# Nanobody substitutions at the interface with a bacterial toxin

The target is a bacterial toxin.

Target sequence: MNTLPDTHVREASGCPSPVTIWQTLLTRLLDQHYGLTLNDTPFADERVIEQHIEAGISLCDAVNFLVEKYALVRTDQPGFSACTRSPLINSIDILRARRVTGLMTRDNYRTVNNITLGKHPEAK

Starting nanobody (VHH), numbered sequentially along the chain: QLQLVESGGGLVQAGGSMRLSCAASGTINLLSMGWHRQAPGKQRELVAKIGLFRTEYDDSVKGRFTISRDNTKNTVYLQMNSLKVEDTAVYYCAARRLSNARREYWGQGTQVTVSS

Predicted structure:
Amino acid sequence: MNTLPDTHVREASGCPSPVTIWQTLLTRLLDQHYGLTLNDTPFADERVIEQHIEAGISLCDAVNFLVEKYALVRTDQPGFSACTRSPLINSIDILRARRVTGLMTRDNYRTVNNITLGKHPEAK
Amino acid sequence: QLQLVESGGGLVQAGGSMRLSCAASGTINLLSMGWHRQAPGKQRELVAKIGLFRTEYDDSVKGRFTISRDNTKNTVYLQMNSLKVEDTAVYYCAARRLSNARREYWGQGTQVTVSS
């Protein structure tokens, strides 16, 4: 028994797969900012996600490509369009999504950071 | 404004088949479209949805219902097979633009009644 809240024994697998990390964060980002689901985008196909990860594409760039290609408007602003503000997401949006989805723990912080920035999980 | 008109509903015997149509007043190329249903005394629920990249079905209709789209006719279809009494509801067509997903467009609904 440790001196911290010990309601949990460390599980055999403490960090989700890179694909699961992308699915979790894309689901949150698309819903929060654009009112979309994964199934509204090419990322409904796990192979598309795998290809992006293998290509070293950052999560932010992947979302912003969709925003530009389909002229998406942010739904977390009033009205139909962001007439004076950029529709793109930024690194702060990524960090907020990680926080609310539980992807900023001591066990996963570095791995998730690397995967979202387009780095290989083994890179330093 | 985008308008949606459902057709094809009616009375059908259990085990039978029926096809619903939803005609849009404009292009559906960049729309996510779907079918919802509302049985008496129940909340409206998603039945099937078709976007640009994926289709989705409620578990209760998988294998029995098929959603499809014909962009040249600006029409979405729901093929309903092996109908059950619990499929009785008003069926509504819905659409959302990818570029502004907060705006939802709804049809007036079509009654489907499955008799035993």

All structures and effects on binding described here are computed, not measured.

## N100L/R103L

The CDR3 mutant N100L/R103L is predicted to leave binding about the same. Neither original residue has a steady target contact. L100 now rests against target V73 and binder L98 gains contact with target Y70, while L103 stays unengaged. The added hydrophobic contacts bring no net benefit, and the starting design remains the current lead.

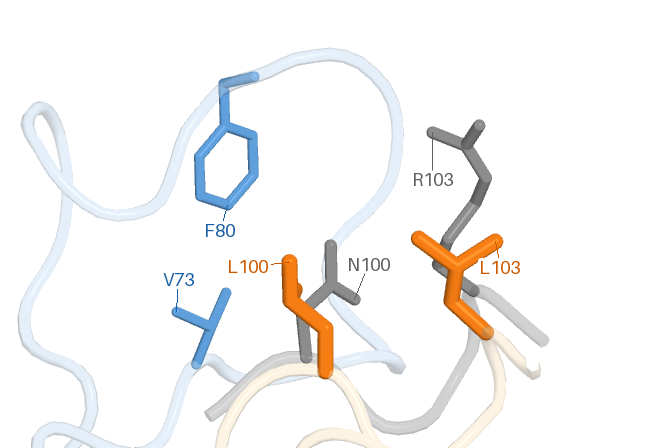
N100L/R103L near target V73 and F80, with old side chains in gray, new ones in orange and target residues in blue. In every panel, a dashed line is a polar contact in that particular model; a bond that most other predictions lack is treated as absent in the text.

## N100D/R102Y

N100D/R102Y is predicted to impair binding and is not retained. It adds a negative charge at an unengaged position and replaces the arginine lying against target T75 with a neutral aromatic residue. The mutant cannot be placed reliably on the toxin, and the two effects cannot be separated.

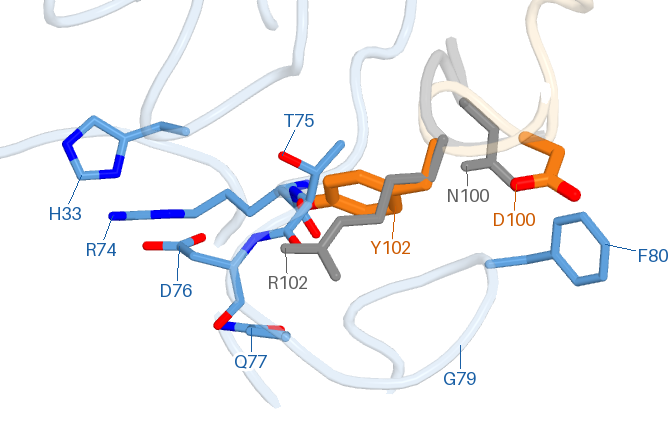
N100D/R102Y overlaid on the current lead's pose, near target H33, R74, T75 and D76.

## L98K/R102T

L98K/R102T is expected to be a weaker binder, so the current lead stands. Binder L98 contacts target L36 and D40, and R102 contacts target T75. Lysine could in principle pair with D40, but no dependable binding mode emerges. Losing the leucine's nonpolar surface, the arginine's reach or both may be responsible.

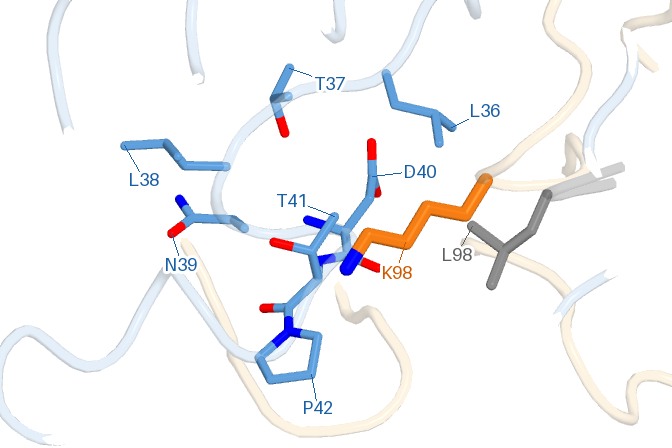
L98K overlaid on the current lead's pose, beside target residues L36 through P42.

## L30F/N100F

By the model, L30F/N100F is less likely to bind, and it is set aside. L30 in CDR1 lies against target Y70, whereas binder N100 has no steady partner. One or both rings may be hard to accommodate, although the mutant's placement is too uncertain to show this.

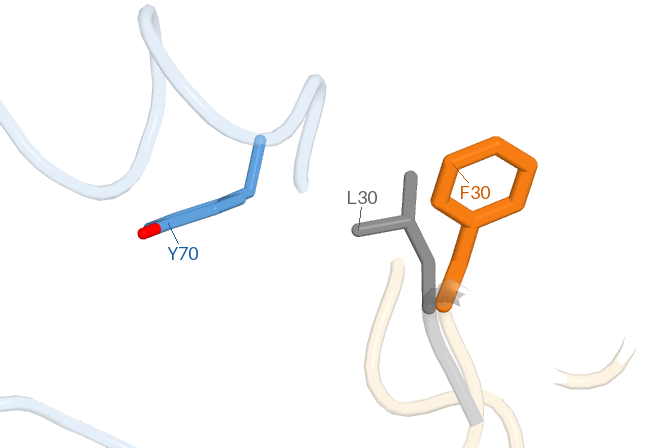
L30F overlaid on the current lead's pose, next to target Y70.

## E104Y

E104Y is predicted to improve binding and becomes the current lead. Neither glutamate nor tyrosine at this CDR3 position steadily touches the toxin. Nearby, contact with target G35 passes from binder A101 to R102. An indirect effect on the loop is possible, but the contacts do not explain the gain.

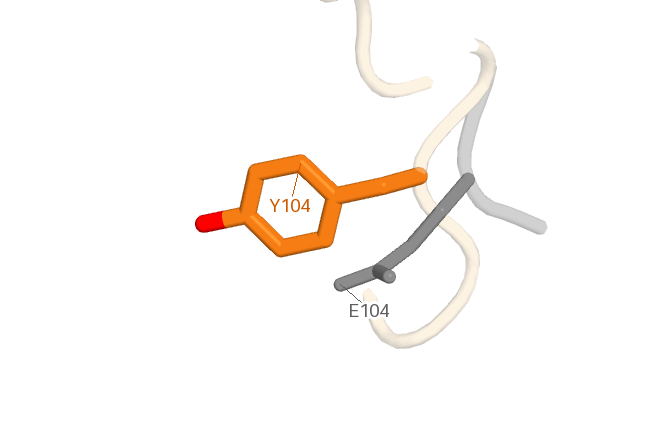
E104Y, with no target residue close enough to be drawn.

## L52Y/R102N

L52Y/R102N is predicted to diminish binding sharply and is dropped. In the current lead, L52 of CDR2 contacts target Y70. Binder R102 forms a salt bridge with target D31, hydrogen-bonds to target T75 and the backbone of D31 and Q32, and lies against G35.

The mutant has no reliable placement. Asparagine lacks the charge and length to reproduce that network, a plausible cause of the loss, though the larger residue at position 52 may contribute.

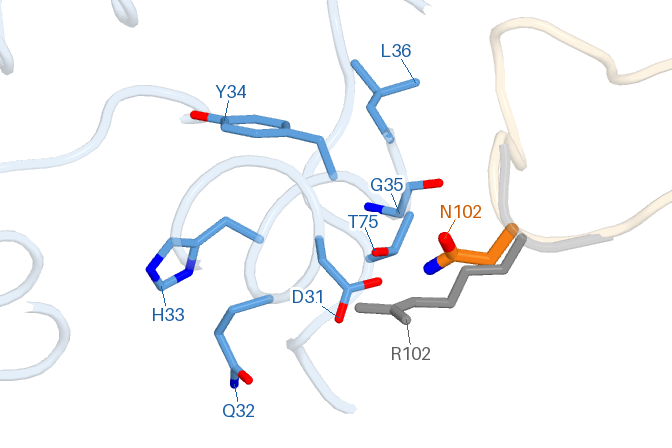
R102N overlaid on the current lead's pose, near target D31, Q32, G35 and T75.

## I28V/F53W

I28V/F53W is expected to be a stronger binder, and both substitutions are carried forward. Binder position 28 has no steady contact before or after. W53 meets the same target residues as F53: D40, T41, P42 and Y70. Binder A101 regains contact with target G35, while R96 loses its hydrogen bond to that glycine's backbone. The larger indole may cover its patch more fully, but its effect is not isolated from that of I28V.

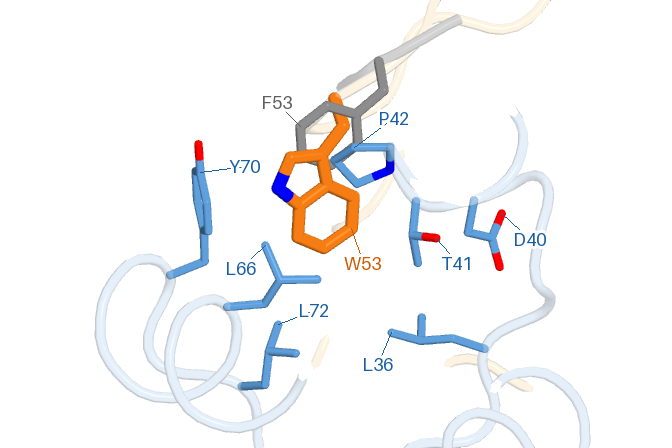
F53W among target D40, T41, P42 and Y70.

## K49I/W53P/R54P/R102N

K49I/W53P/R54P/R102N is far inferior by the score and is discarded. All four original residues engage the toxin. Binder K49 and R102 form salt bridges with target D40 and D31, respectively, and W53 covers the patch around target P42. Binder R54 hydrogen-bonds to the backbone of target N39 and contacts T41 and A44.

The mutant's position on the toxin is unresolved. It loses three positive charges and a large aromatic surface, and consecutive prolines may distort CDR2. Any of these could contribute.

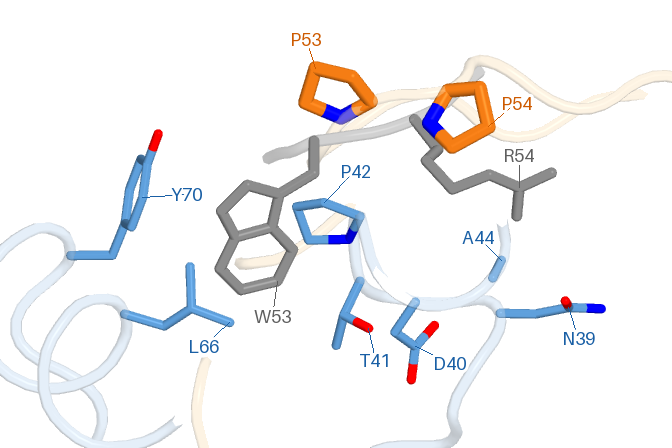
W53P/R54P overlaid on the current lead's pose, near target N39 through P42, A44 and Y70.

## A101L

A101L alone is predicted to impair binding severely and is not kept. The alanine sits against target G35, where the absence of a side chain lets CDR3 approach the toxin's backbone closely. With leucine, no trustworthy complex is obtained, which suggests that a long, branched side chain does not fit here.

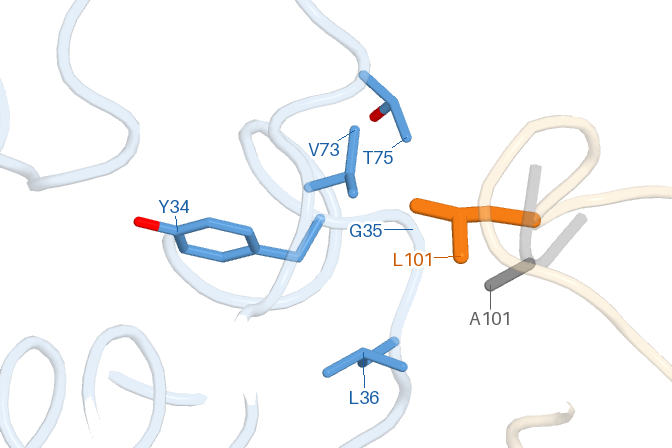
A101L overlaid on the current lead's pose, near target Y34, G35, L36 and T75.

## S99F

S99F is much less likely to bind, by the model, and the current lead is unchanged. Binder S99 only grazes target V73 and T75, yet the phenylalanine mutant cannot be positioned with confidence. A light contact need not mean spare room: the loop may depend on a small or polar residue at this point.

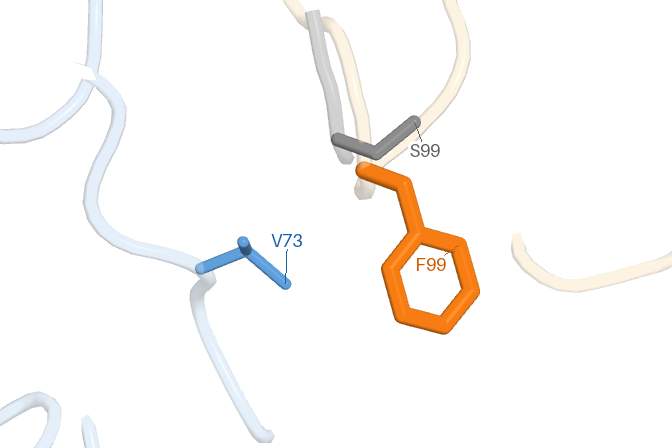
S99F overlaid on the current lead's pose, beside target V73.

## R96H

R96H is expected to be a far weaker binder and is rejected. Binder R96 forms a salt bridge with target D40, whereas H96 only brushes target L36 and D40. The nanobody shifts, losing the contact between its L31 and target L36 and the hydrogen bond from its R54 to the target N39 backbone. Histidine is shorter and mostly neutral, so the result suggests that arginine's reach and charge help anchor the complex.

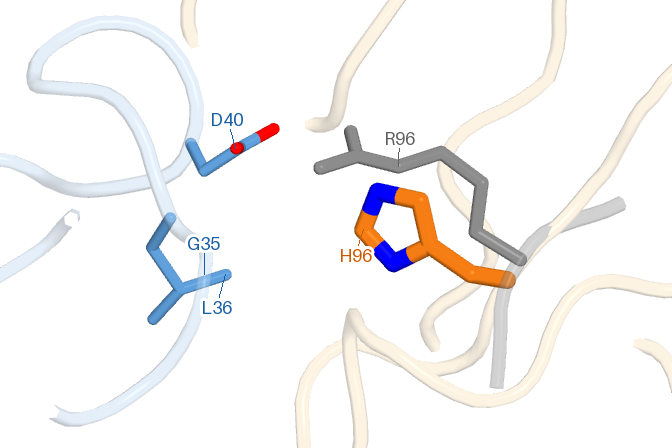
R96H near target G35, L36 and D40.

## A101P

A101P is predicted to boost binding and joins the current lead. Proline keeps the contact with target G35 and adds L36, and binder L98 gains contact with target L72. In exchange, binder L52 leaves target Y70 and R102 loses its hydrogen bond to target T75. Unlike leucine, proline adds nonpolar surface close to the backbone and restricts the loop's motion, which may explain why the two substitutions fare so differently.

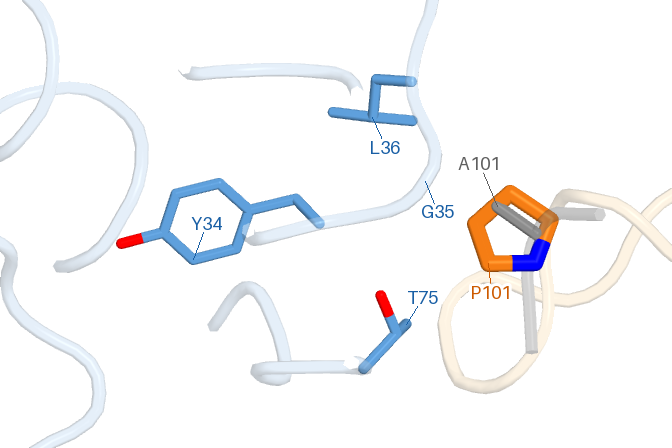
A101P beside target Y34, G35, L36 and T75.

## T55I/E56S/R97I/Y104E

T55I/E56S/R97I/Y104E is superior by the score and becomes the current lead. Of the replaced residues, only E56 has a steady contact, a hydrogen bond to target N39, and none of the new residues has one.

The gains appear elsewhere. Binder W53 now hydrogen-bonds to the backbone of target N39 and T41 while giving up contact with D40 and Y70. Binder L52 returns to target Y70, and the salt bridge between binder K49 and target D40 is lost. The smaller S56 may let CDR2 settle differently, but no single substitution can be credited. Y104E reverses the earlier E104Y, so the tyrosine is dispensable in this combination.

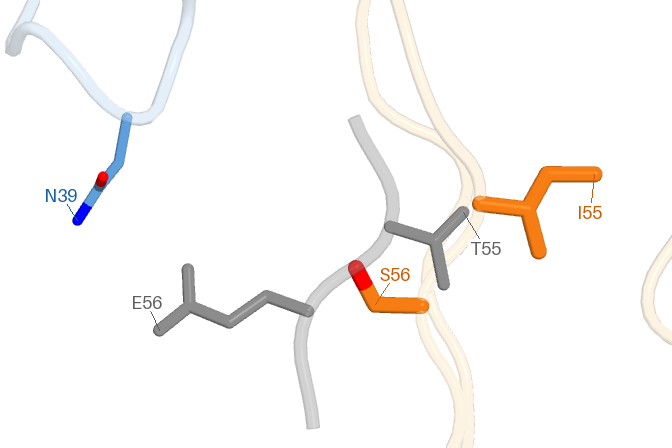
T55I/E56S near target N39.

## L31R/R96H/S99T/R102Q

L31R/R96H/S99T/R102Q is predicted to diminish binding greatly and is not adopted. In the current lead, L31 nestles against target L36 and D40, and S99 lightly meets target V73 and T75. Binder R96 and R102 pair with target D40 and D31.

No reliable complex is modelled for the mutant. Removing both salt-bridging arginines is a likely cause, consistent with the result for R96H alone. A charge beside target L36 or branching at binder position 99 may add to the penalty.

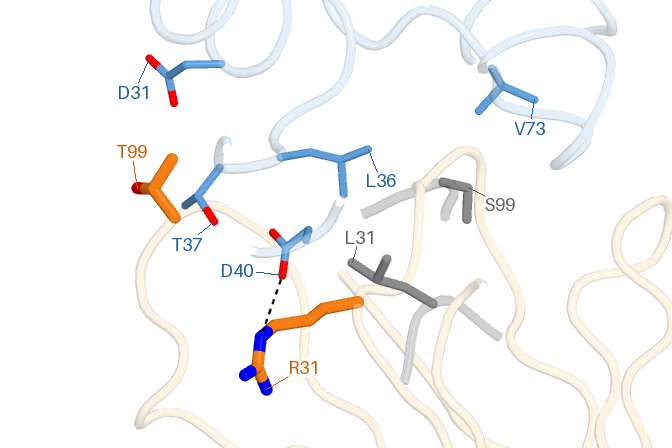
L31R/S99T with target D31, L36, T37, D40 and V73.

## L31Y/R54Y/L98I/R102Y

By the model, L31Y/R54Y/L98I/R102Y is far less likely to bind, leaving the current lead in place. Binder R54 has only a glancing contact with target N39, and L98 skims target Y34, Y70 through V73, and T75. The firmer contacts are those of binder L31, with target L36 and D40, and of R102, with the side chain and backbone of target D31. Tyrosine cannot replace that salt bridge, but the mutant's placement is uncertain and the loss cannot be assigned to one substitution.

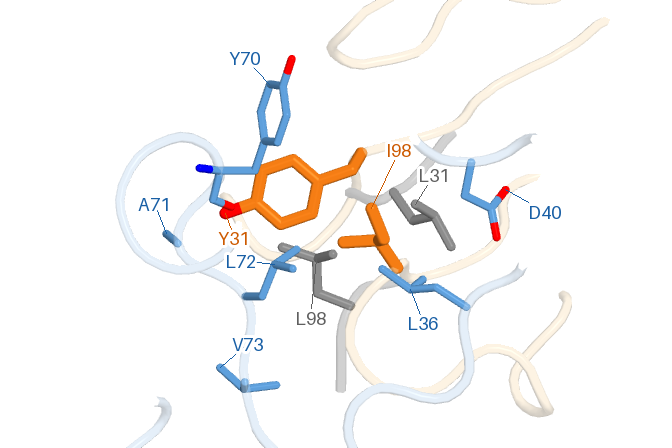
L31Y/L98I overlaid on the current lead's pose, near target L36, D40 and Y70 through V73.

## L31P/L98I

L31P/L98I is expected to be a much weaker binder and is not retained. P31 still touches target L36 and D40, but the nanobody shifts and I98 lies against target G35. Binder T27 gains contact with target V73, and binder N29 meets target L72 and hydrogen-bonds to the Y34 backbone.

These additions apparently fail to offset the losses: binder P101 leaves target G35 and L36, and W53 loses its hydrogen bond to the target N39 backbone. Both substitutions are nonpolar, which points to shape or backbone geometry at one or both positions.

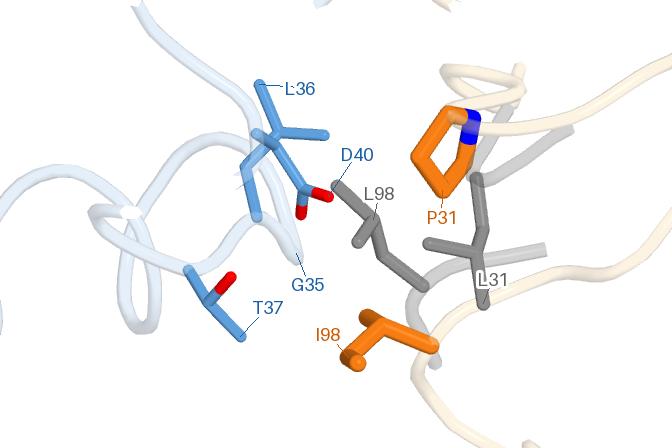
L31P/L98I near target G35, L36, T37 and D40, with the previous binder overlaid on the mutant's pose.

## I28V/F53W/T55I/E56S/R97I/A101P

The best design overall carries these six substitutions. It has a confidently modelled interface and is expected to be a much stronger binder than the starting nanobody.

Final sequence: QLQLVESGGGLVQAGGSMRLSCAASGTVNLLSMGWHRQAPGKQRELVAKIGLWRISYDDSVKGRFTISRDNTKNTVYLQMNSLKVEDTAVYYCAARILSNPRREYWGQGTQVTVSS

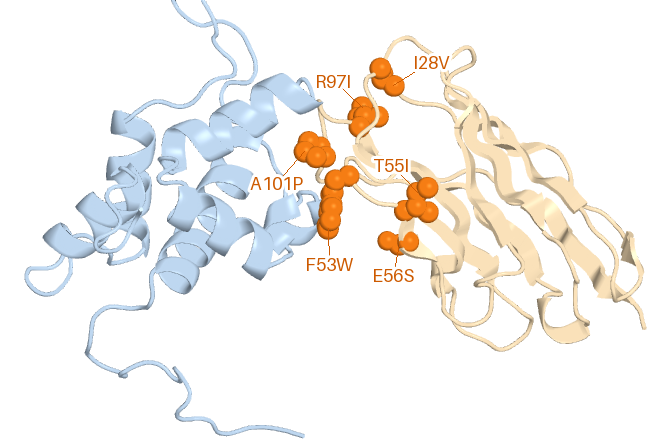
The final complex, with the toxin in pale blue, the nanobody in pale orange and side chains that differ from the start as orange spheres.

The predictions favor long, positively charged side chains at binder positions 96 and 102, where arginines pair with target D40 and D31. They also favor closely fitting nonpolar residues: leucine at 31 against target L36 and D40, and a compact proline at 101 against target G35, L36 and T75. In CDR2, the preferred design has leucine at 52 against target Y70 and tryptophan at 53, which covers target T41 and P42 and hydrogen-bonds to the backbone of N39 and T41.

The clearest substitutions to avoid, each tested alone, are histidine at 96 and bulky residues such as phenylalanine at 99 or leucine at 101. Every mutant that replaces binder L31, L98 or R102 is also predicted to impair binding, although those substitutions occur only in combinations. Positions without steady contacts in the final design, such as 28, 55, 56, 97 and 104, appear to offer more freedom.